Antibody variants against 11664_t:CDS:1 from Glomeromycetes

Target sequence: MAKPVEFVDAENLAELIKDPTKEPGKDYLVVDVRDDDYVCGHIPGAINIPSHTLADEVNKLIDNYGQVPEIFFHCALSQQRGPSSARVYSETLLQKDTKTSQKIQILRGGFVQWQEKYKDDPQLVEDYDKDAWEQMEYY

Starting antibody Fv, numbered sequentially along each chain: VH: QVQLVQSGAEVKKPGASVKVSCKAFGYTNTDLLFHWVRQAPGQGLEWVGWITVDNGYTRYAQKFQGRVTMTRDTSISTAYMELSRLRSDDTAVYYCARDSPDDDIPGMAYWGQGTMVTVSS VL: DIQMTQSPSSVSASVGDRVTIACQASQSIRNNVNWYQQRPGKAPQLLIYKASNLLSGVPSRFSGSGSGTDFTLTINSLQPEDFATYYCQQDRSLSITFGGGTKLEIK

Co-folded model of the target and the binder:
């Protein structure tokens, strides 16, 4: 059976990012699957793999990061692209018979809720663009 | 399997408020959206907004901003839409709708029966 | 907001006909279009998601196509139960919008 994929609250990921003993890409990894809506900022240390390209990229993602203890997927709101990408990842781990204890998680609320909560904290939001968020009301 | 049941029809005077409820049965996952969509008599569908069940985050259509409030009570699997300062052109059937629990299927897969709200002097 | 323009606003057709309904977005929305059927007096029902995918249980005479800004819903071999109004809807944006609808009348 494929590894379970669970939603996690933003506070849990924020604690990991703020932990000085934890390093992105080694202790945890955030995979931002936004595509042309990958604008207005992002979570520091996240990698961007647009959801429509994930099936082509997933083998490399597993080869490079499949042993990282915790991996977090998200999109804008984590209602569709985030969960779907996490499932593709989990199912590909099974198909490859990859042996790992990695926790596969979805960031609840996506980047929209993350930036509303943390936009004033440069440890938690990188490249924030306030003017672009005004435009996002139409996005 | 999933069923959405809305509160009954309402008749209101201009300037009043209305609060419509939508109770979900058969699917208790709190990670999905409740949408509200209205339809004036003989007219098309008009999206009013959505609310996330898990933490109550909302998005409203621009024309309703400032007059609509969406809430939910997770203990009874119920979403609410309140529309204030009612006008005669708010007369419509108000639907609640939810996404499919299958995260590969976007779109409003489940719809309530609708609540007729009539605003007349 | 992304505007969704449907055409025609109404169409009359006979049982067995092929009907095509068009929907145009004011900007590219990739394949983020869903189609709904609303029979008179009923709530809408989802038919097609992601432009071309039929929801389980939808008859195969329905099909969707398009990407970017131009999308179509096609009904092959129209049946009496297809008398309804059809709506496109984009979910590319967090702010959802519907097309104006197309009323299909069976002669």
């Amino acid at each position: 059976m494929a590894k379970p994929v669970e939603f996690v609250d933003a506070e849990n990921l924020a604690e990991l990012i703020k932990d000085p003993t934890k390093e992105p890409g080694k202790d945890y990894l955030v995979v931002d699957v936004r595509d042309d809506d990958y604008v207005c900022g992002h979570i520091p240390g996240a990698i961007n793999i647009p959801s429509h390209t994930l099936a082509d990229e997933v083998n490399k993602l597993i080869d490079n990061y499949g042993q990282v203890p915790e991996i977090f997927f998200h999109c804008a709101l984590s209602q569709q692209r985030g969960p779907s990408s996490a499932r593709v990842y989990s199912e590909t781990l099974l198909q490859k018979d990859t042996k790992t204890s990695q926790k596969i998680q979805i960031l609840r609320g996506g980047f929209v809720q993350w930036q509303e909560k943390y936009k004033d904290d440069p440890q938690l939001v990188e490249d924030y663009d306030k003017d672009a968020w005004e435009q996002m009301e139409y996005y | 399997q999933v069923q959405l049941v809305q509160s009954g029809a309402e008749v209101k005077k201009p300037g009043a408020s209305v609060k419509v409820s939508c109770k979900a049965f058969g699917y208790t996952n709190t990670d999905l959206l409740f949408h509200w969509v209205r339809q004036a008599p003989g007219q098309g569908l008009e999206w009013v907004g959505w609310i996330t069940v898990d933490n109550g985050y909302t998005r409203y259509a621009q024309k309703f901003q400032g007059r609509v409030t969406m809430t939910r009570d997770t203990s009874i699997s119920t979403a609410y839409m309140e529309l204030s300062r009612l006008r005669s052109d708010d007369t419509a059937v108000y639907y609640c709708a939810r996404d499919s629990p299958d995260d590969d299927i976007p779109g409003m897969a489940y719809w309530g029966q609708g609540t007729m709200v009539t605003v007349s002097s | 907001d992304i505007q969704m323009t449907q055409s025609p606003s109404s169409v009359s057709a006979s049982v067995g006909d092929r009907v095509t309904i068009a929907c145009q977005a004011s900007q590219s929305i990739r394949n983020n279009v869903n189609w709904y059927q609303q029979r008179p007096g009923k709530a809408p029902q989802l038919l097609i998601y992601k432009a071309s995918n039929l929801l389980s249980g939808v008859p195969s005479r329905f099909s969707g196509s398009g990407s970017g800004t131009d999308f179509t819903l096609t009904i092959n071999s129209l049946q009496p139960e297809d008398f309804a109004t059809y709506y496109c809807q984009q979910d590319r944006s967090l702010s959802i919008t519907f097309g104006g609808g197309t009323k299909l009348e069976i002669k």

All structures here are computed, and each change in binding reflects how a structure prediction model rates that variant's interface, not a measurement.

1. What does VH Pro106 to Phe do in CDR-H3? Predicted affinity stays about the same, so the starting design remains the running best. The phenyl ring rests against target Gln80, which proline only grazes, but VH Asp104 loses its hydrogen bond to target Ser84. The two changes may offset each other.

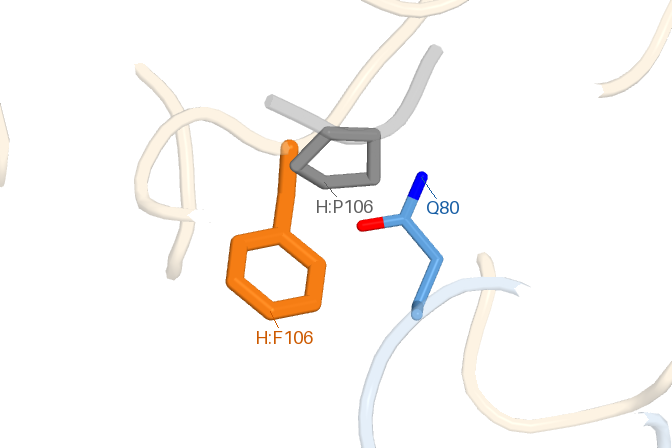
VH Pro106 to Phe beside target Gln80, with the old side chain gray, the new one orange and target residues blue. Each close-up shows one of several predicted models, with close polar atoms joined by dashes; the text counts only contacts that most of the models share.

2. How does VL Arg92 to Thr fare in CDR-L3? Predicted affinity decreases sharply, and the edit is dropped. Arginine forms salt bridges with target Asp35 and Asp36, despite the like charge of target Arg81 nearby. The variant cannot be placed reliably on the target, probably because short, neutral threonine cannot replace those bridges.

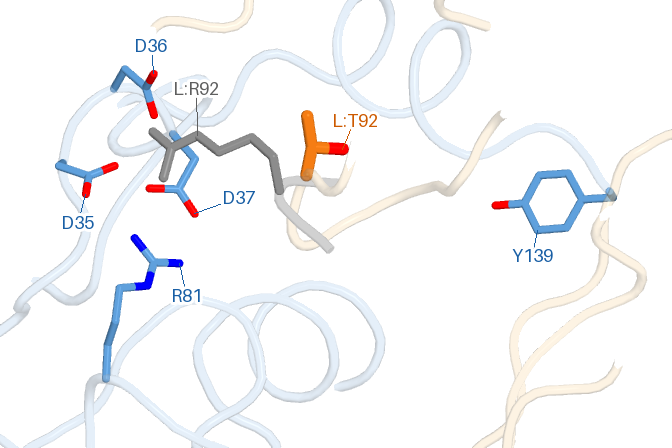
VL Arg92 to Thr, with target Asp35, Asp36 and Arg81.

3. What if VH Leu32 to Ile in CDR-H1 comes with VH Asp54 to Arg in CDR-H2? A large decrease in predicted affinity follows, and neither is kept. Leu32 only brushes target Gln79, whereas Asp54 forms a salt bridge with target Arg108. Repulsion between the two arginines is plausible, but the modelled complex is uncertain and this design does not separate the edits.

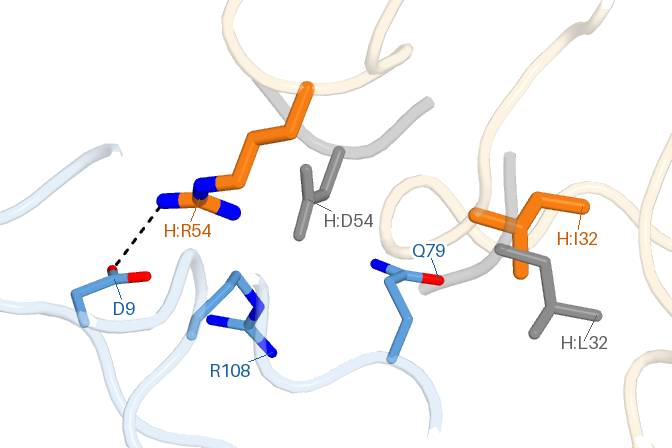
VH Leu32 to Ile and Asp54 to Arg, with target Asp9, Gln79 and Arg108.

4. What comes of VH Asp103 to Pro in CDR-H3? Predicted affinity increases, making this the running best. Aspartate's hydrogen bond to the target Ser84 backbone and salt bridge with target Arg87 give way to a ring lying against target Gln80 and Pro83. VH Asp102 now pairs with Arg87, so the loop seems to gain a closer fit while still meeting that charge.

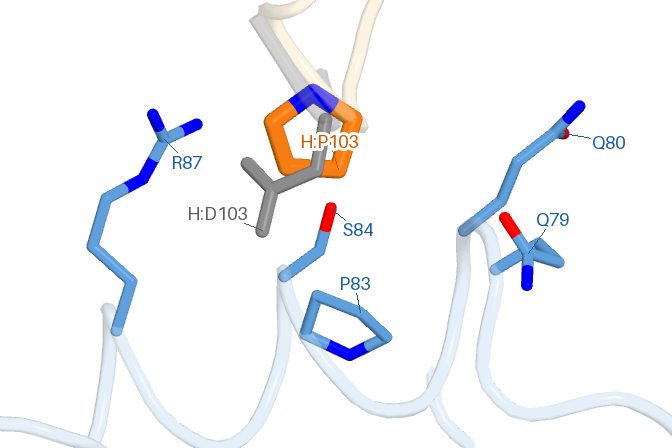
VH Asp103 to Pro, with target Gln80, Pro83, Ser84 and Arg87.

5. How do VL Arg92 to Tyr and VL Ser93 to Asn work together in CDR-L3? Predicted affinity decreases steeply, and both are discarded. Ser93 has only a glancing contact with target Glu137, while Arg92 bridges target Asp35 and Asp36. Losing that charge is the likelier cause, though there is no dependable structure to inspect.

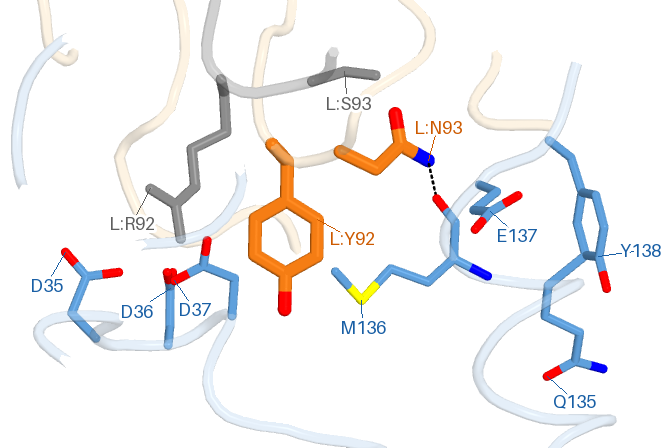
VL Arg92 to Tyr and Ser93 to Asn, with target Asp35, Asp36 and Glu137.

6. What about VH Asp31 to Tyr in CDR-H1 with VL Ile96 to Trp in CDR-L3? The pair increases predicted affinity, and both join the running best. Tyr31 keeps the contact with target Phe7 and the backbone hydrogen bond to target Gln79, but gives up a salt bridge with target Arg108. Neither residue at VL 96 touches the target consistently. An aromatic ring may suit Phe7, but the gain cannot be assigned to either edit.

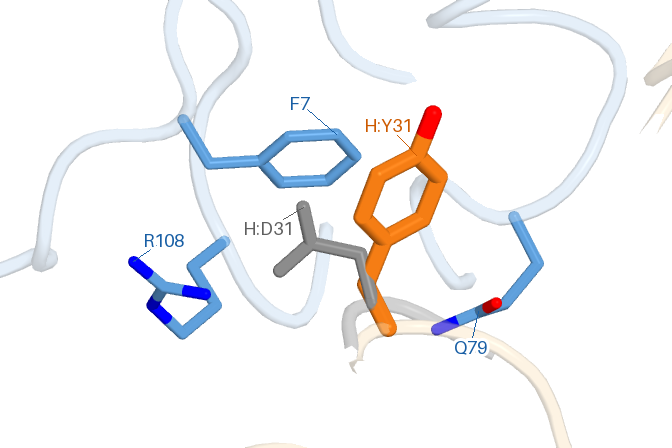
VH Asp31 to Tyr, with target Phe7, Gln79 and Arg108.

7. What is the effect of VH Asp102 to Leu in CDR-H3? Predicted affinity decreases greatly, so Asp102 stays. Leucine cannot form aspartate's salt bridge with target Arg87, and the model finds no convincing placement for the antibody. That charge pair probably anchors the loop.

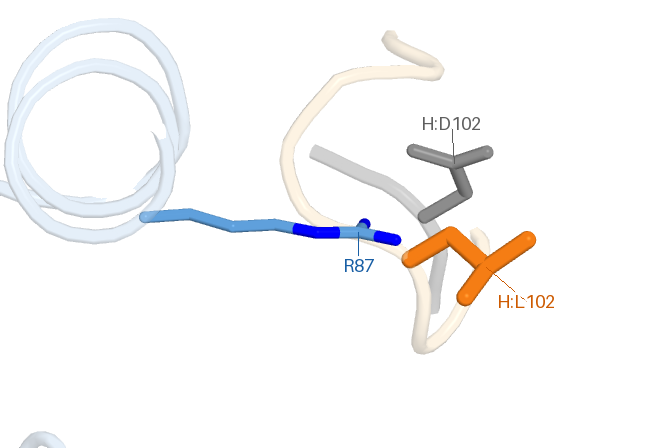
VH Asp102 to Leu, with target Arg87.

8. Where does VH Tyr31 to His lead in CDR-H1? Predicted affinity is essentially unchanged, and the running best keeps tyrosine. Both rings lie against target Phe7, and the backbone hydrogen bond to target Gln79 persists, which suggests that either ring can serve.

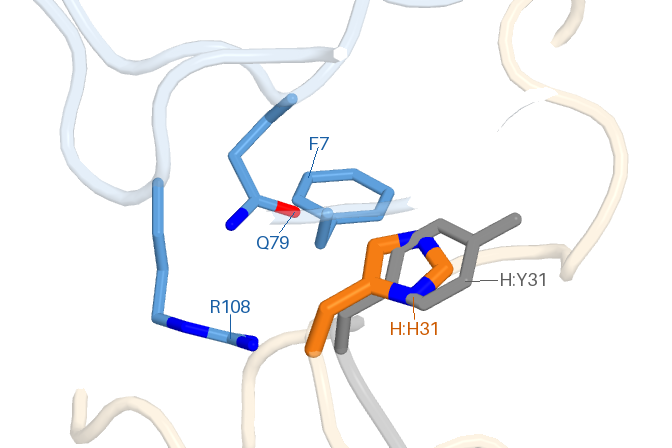
VH Tyr31 to His, with target Phe7, Gln79 and Arg108.

9. How does VH Asp104 to Ser turn out in CDR-H3? It decreases predicted affinity and is set aside. Aspartate offers a hydrogen bond to target Ser84 and a salt bridge to target Arg87, while serine merely skims Ser84. VH Tyr57 also loses contact with target Val112. An acidic side chain appears better suited to this target helix.

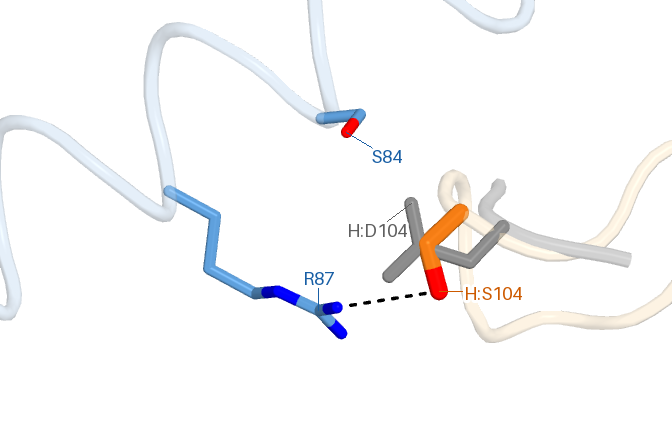
VH Asp104 to Ser, with target Ser84 and Arg87.

10. What happens with VH Pro106 to Arg in CDR-H3? Predicted affinity increases, and the edit is carried forward. Where proline hardly meets target Gln80, arginine reaches the target's last residue, Tyr139. VH Leu33 also gains contact with Tyr139, and VH Tyr31 with target Gln79 and Pro83, although VH Pro103 lets go of Pro83. Since phenylalanine brings no gain on the starting design, reach or charge may matter more than bulk.

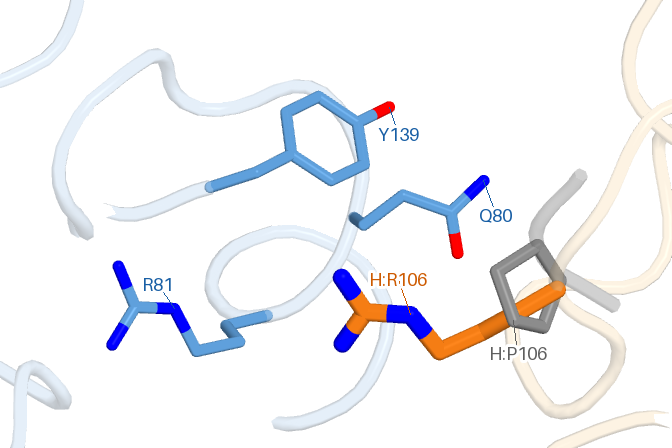
VH Pro106 to Arg, with target Gln80, Arg81 and Tyr139.

11. What does VH Tyr57 to Ala change in CDR-H2? Predicted affinity decreases by a wide margin, so tyrosine is retained. It covers target Leu77, Val112, Gln113 and Glu116 and hydrogen bonds to Glu116, whereas alanine scarcely reaches Gln113. Uncovering this patch probably explains the result, along with losses elsewhere, such as the salt bridge from VL Arg30 to target Asp36.

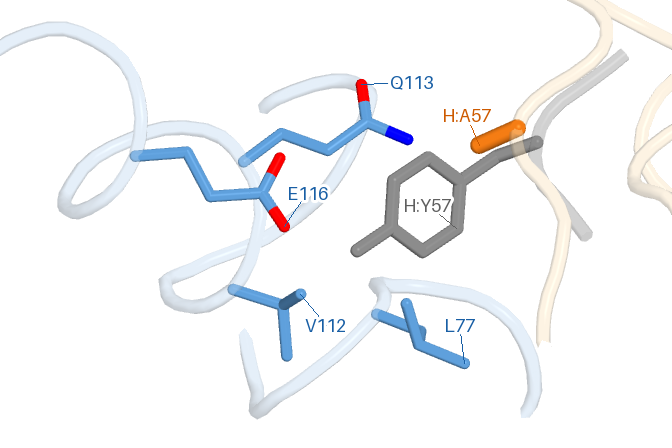
VH Tyr57 to Ala, with target Leu77, Val112, Gln113 and Glu116.

12. And VH Asp104 to Glu in CDR-H3? Predicted affinity holds about level, leaving the running best as it is. Aspartate now touches target Ser84 only lightly, and the longer glutamate hydrogen bonds to it without evident benefit. Given the result with serine, charge may count for more here than that bond.

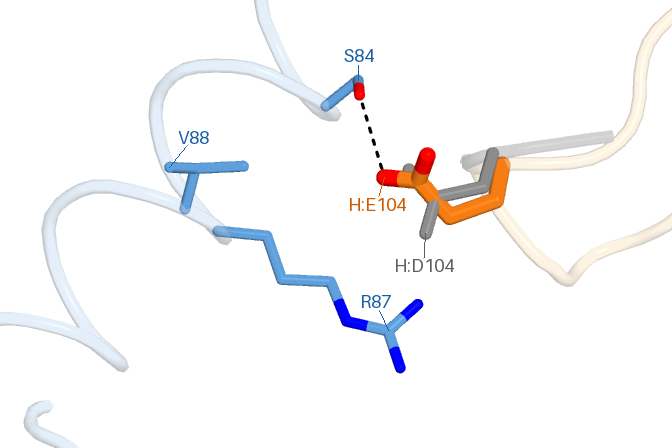
VH Asp104 to Glu, with target Ser84, Arg87 and Val88.

13. How does VL Arg92 to Tyr behave on its own? There is a large decrease in predicted affinity, and arginine stays. Besides bridging target Asp35 and Asp36, Arg92 now leans on target Tyr138 and shares a backbone hydrogen bond with target Tyr139. Tyrosine, like threonine, leaves the docking uncertain, suggesting that size cannot substitute for positive charge.

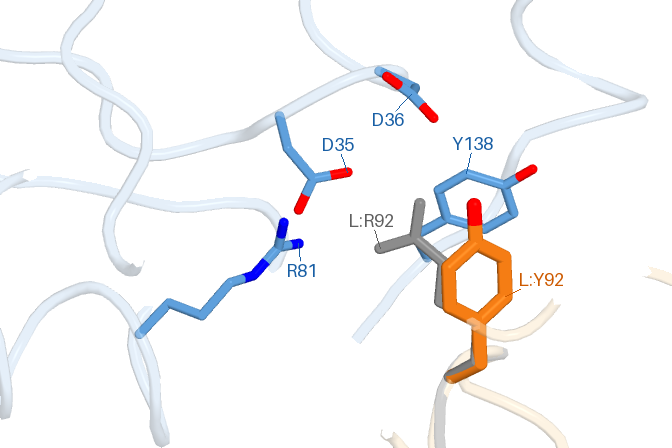
VL Arg92 to Tyr laid onto the earlier design's pose, with target Asp35, Asp36, Arg81 and Tyr138.

14. What follows from VH Leu32 to Gly in CDR-H1? Predicted affinity increases, giving a new running best. Both residues hydrogen bond to target Gln79 through their backbone, so the local contact does not explain the gain. Elsewhere, VH Pro103 regains target Pro83 and VH Arg106 bonds to the target Tyr139 backbone, while VH Tyr57 and VL Arg30 shed some contacts. Glycine may let the loops settle differently.

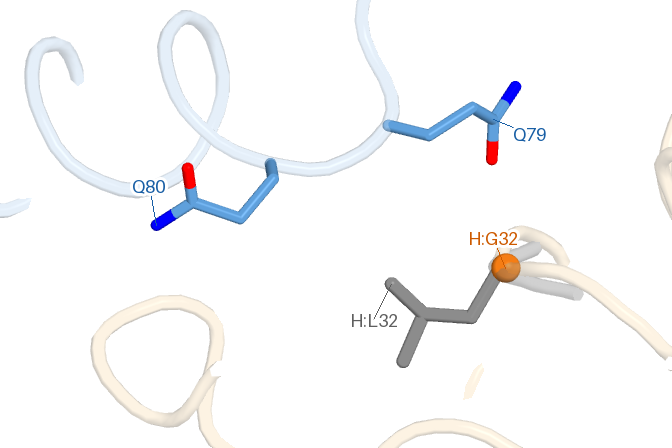
VH Leu32 to Gly, with target Gln79 and Gln80.

15. How does VH Asn55 to Asp compare in CDR-H2? Predicted affinity decreases, and the edit is not kept. Either residue sits against target Arg108 and hydrogen bonds to target Gln113. The cost may lie farther away: despite some new contacts elsewhere, VH Asp102 loses its salt bridge with target Arg87, and VH Pro103 its backbone hydrogen bond to target Gln80.

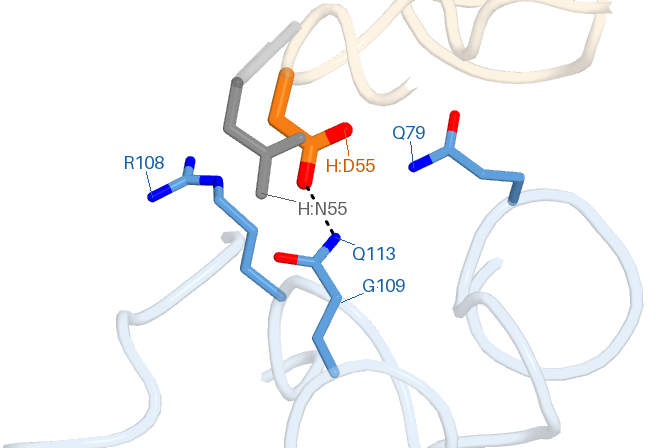
VH Asn55 to Asp, with target Arg108 and Gln113.

16. What results from VH Asp54 to His in CDR-H2? The edit sharply decreases predicted affinity and is dropped. Histidine touches target Phe7 and hydrogen bonds to target Arg108, but lacks aspartate's salt bridge to Arg108 and hydrogen bond to target Gln79. The antibody shifts, forming other hydrogen bonds while VH Asp102 loses its pairing with target Arg87. The new bonds apparently cannot replace the charge pairs.

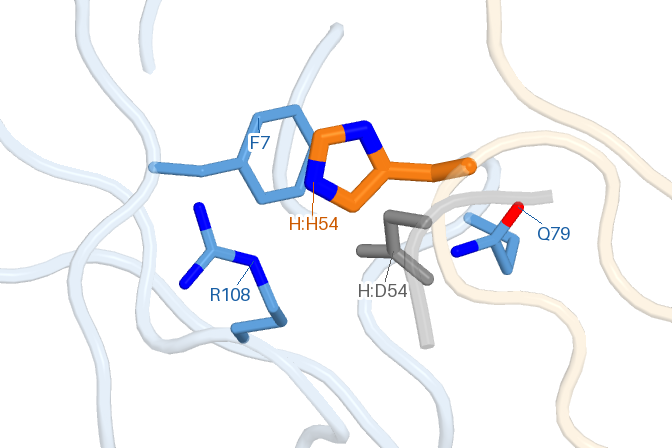
VH Asp54 to His, with target Phe7, Gln79 and Arg108.

17. What about VH Asp54 to Trp? Predicted affinity decreases heavily, so aspartate remains. Tryptophan lies against target Arg108 without the salt bridge or the hydrogen bond to target Gln79, and VH Arg106 loses its bond to the target Tyr139 backbone. Together with histidine, this points to a preference for a small, acidic side chain.

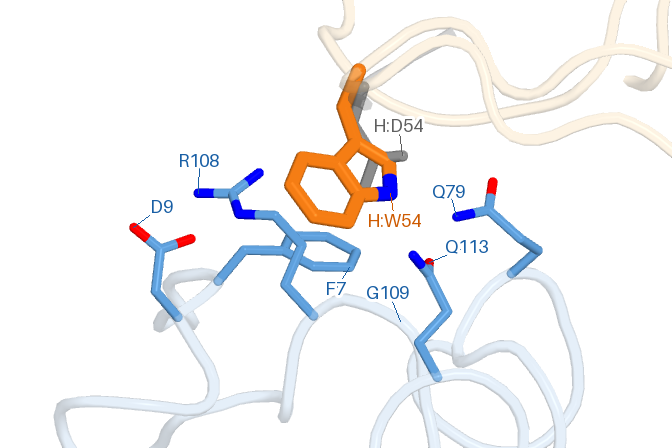
VH Asp54 to Trp, with target Phe7, Gln79 and Arg108.

The best overall is design 14, whose interface is confidently modelled and whose predicted affinity is far above that of the start. It carries VH Asp31 to Tyr, Leu32 to Gly, Asp103 to Pro and Pro106 to Arg, plus VL Ile96 to Trp.

Its sequence: VH: QVQLVQSGAEVKKPGASVKVSCKAFGYTNTYGLFHWVRQAPGQGLEWVGWITVDNGYTRYAQKFQGRVTMTRDTSISTAYMELSRLRSDDTAVYYCARDSPDPDIRGMAYWGQGTMVTVSS VL: DIQMTQSPSSVSASVGDRVTIACQASQSIRNNVNWYQQRPGKAPQLLIYKASNLLSGVPSRFSGSGSGTDFTLTINSLQPEDFATYYCQQDRSLSWTFGGGTKLEIK

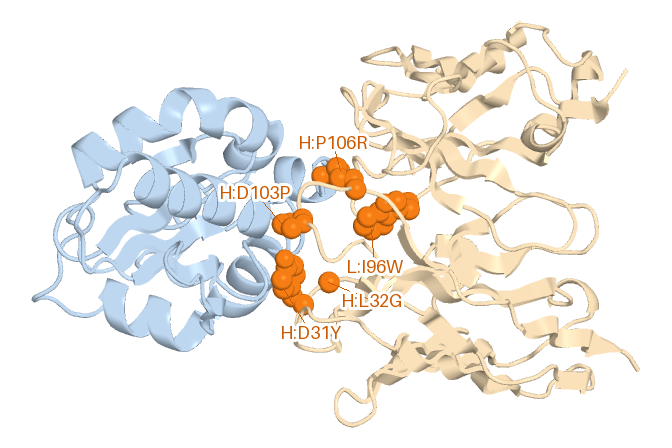
The whole final complex, with the target pale blue, the antibody pale orange and side chains that differ from the start as orange spheres.

What does this target want from a binder? The predictions favor matched charges at three sites: VL Arg92 against target Asp35 and Asp36, VH Asp54 against target Arg108, and VH Asp102 against target Arg87, supported by Asp or Glu at VH 104. They also favor a broad ring at VH 57, where tyrosine covers target Val112, Gln113 and Glu116.

Around these anchors, the preferred residues are proline at VH 103 against target Pro83, arginine at VH 106 reaching target Tyr139, glycine at VH 32 and neutral asparagine at VH 55. Tyr and His do about equally well at VH 31 beside target Phe7. In the final model, VH Trp50 and VL Leu94 contact target Leu77, and VL Trp96 meets target Tyr139, though no design tests them individually. The predictions argue against removing the anchoring charges, trading them for bulk, shrinking VH Tyr57 or adding an acid at VH 55.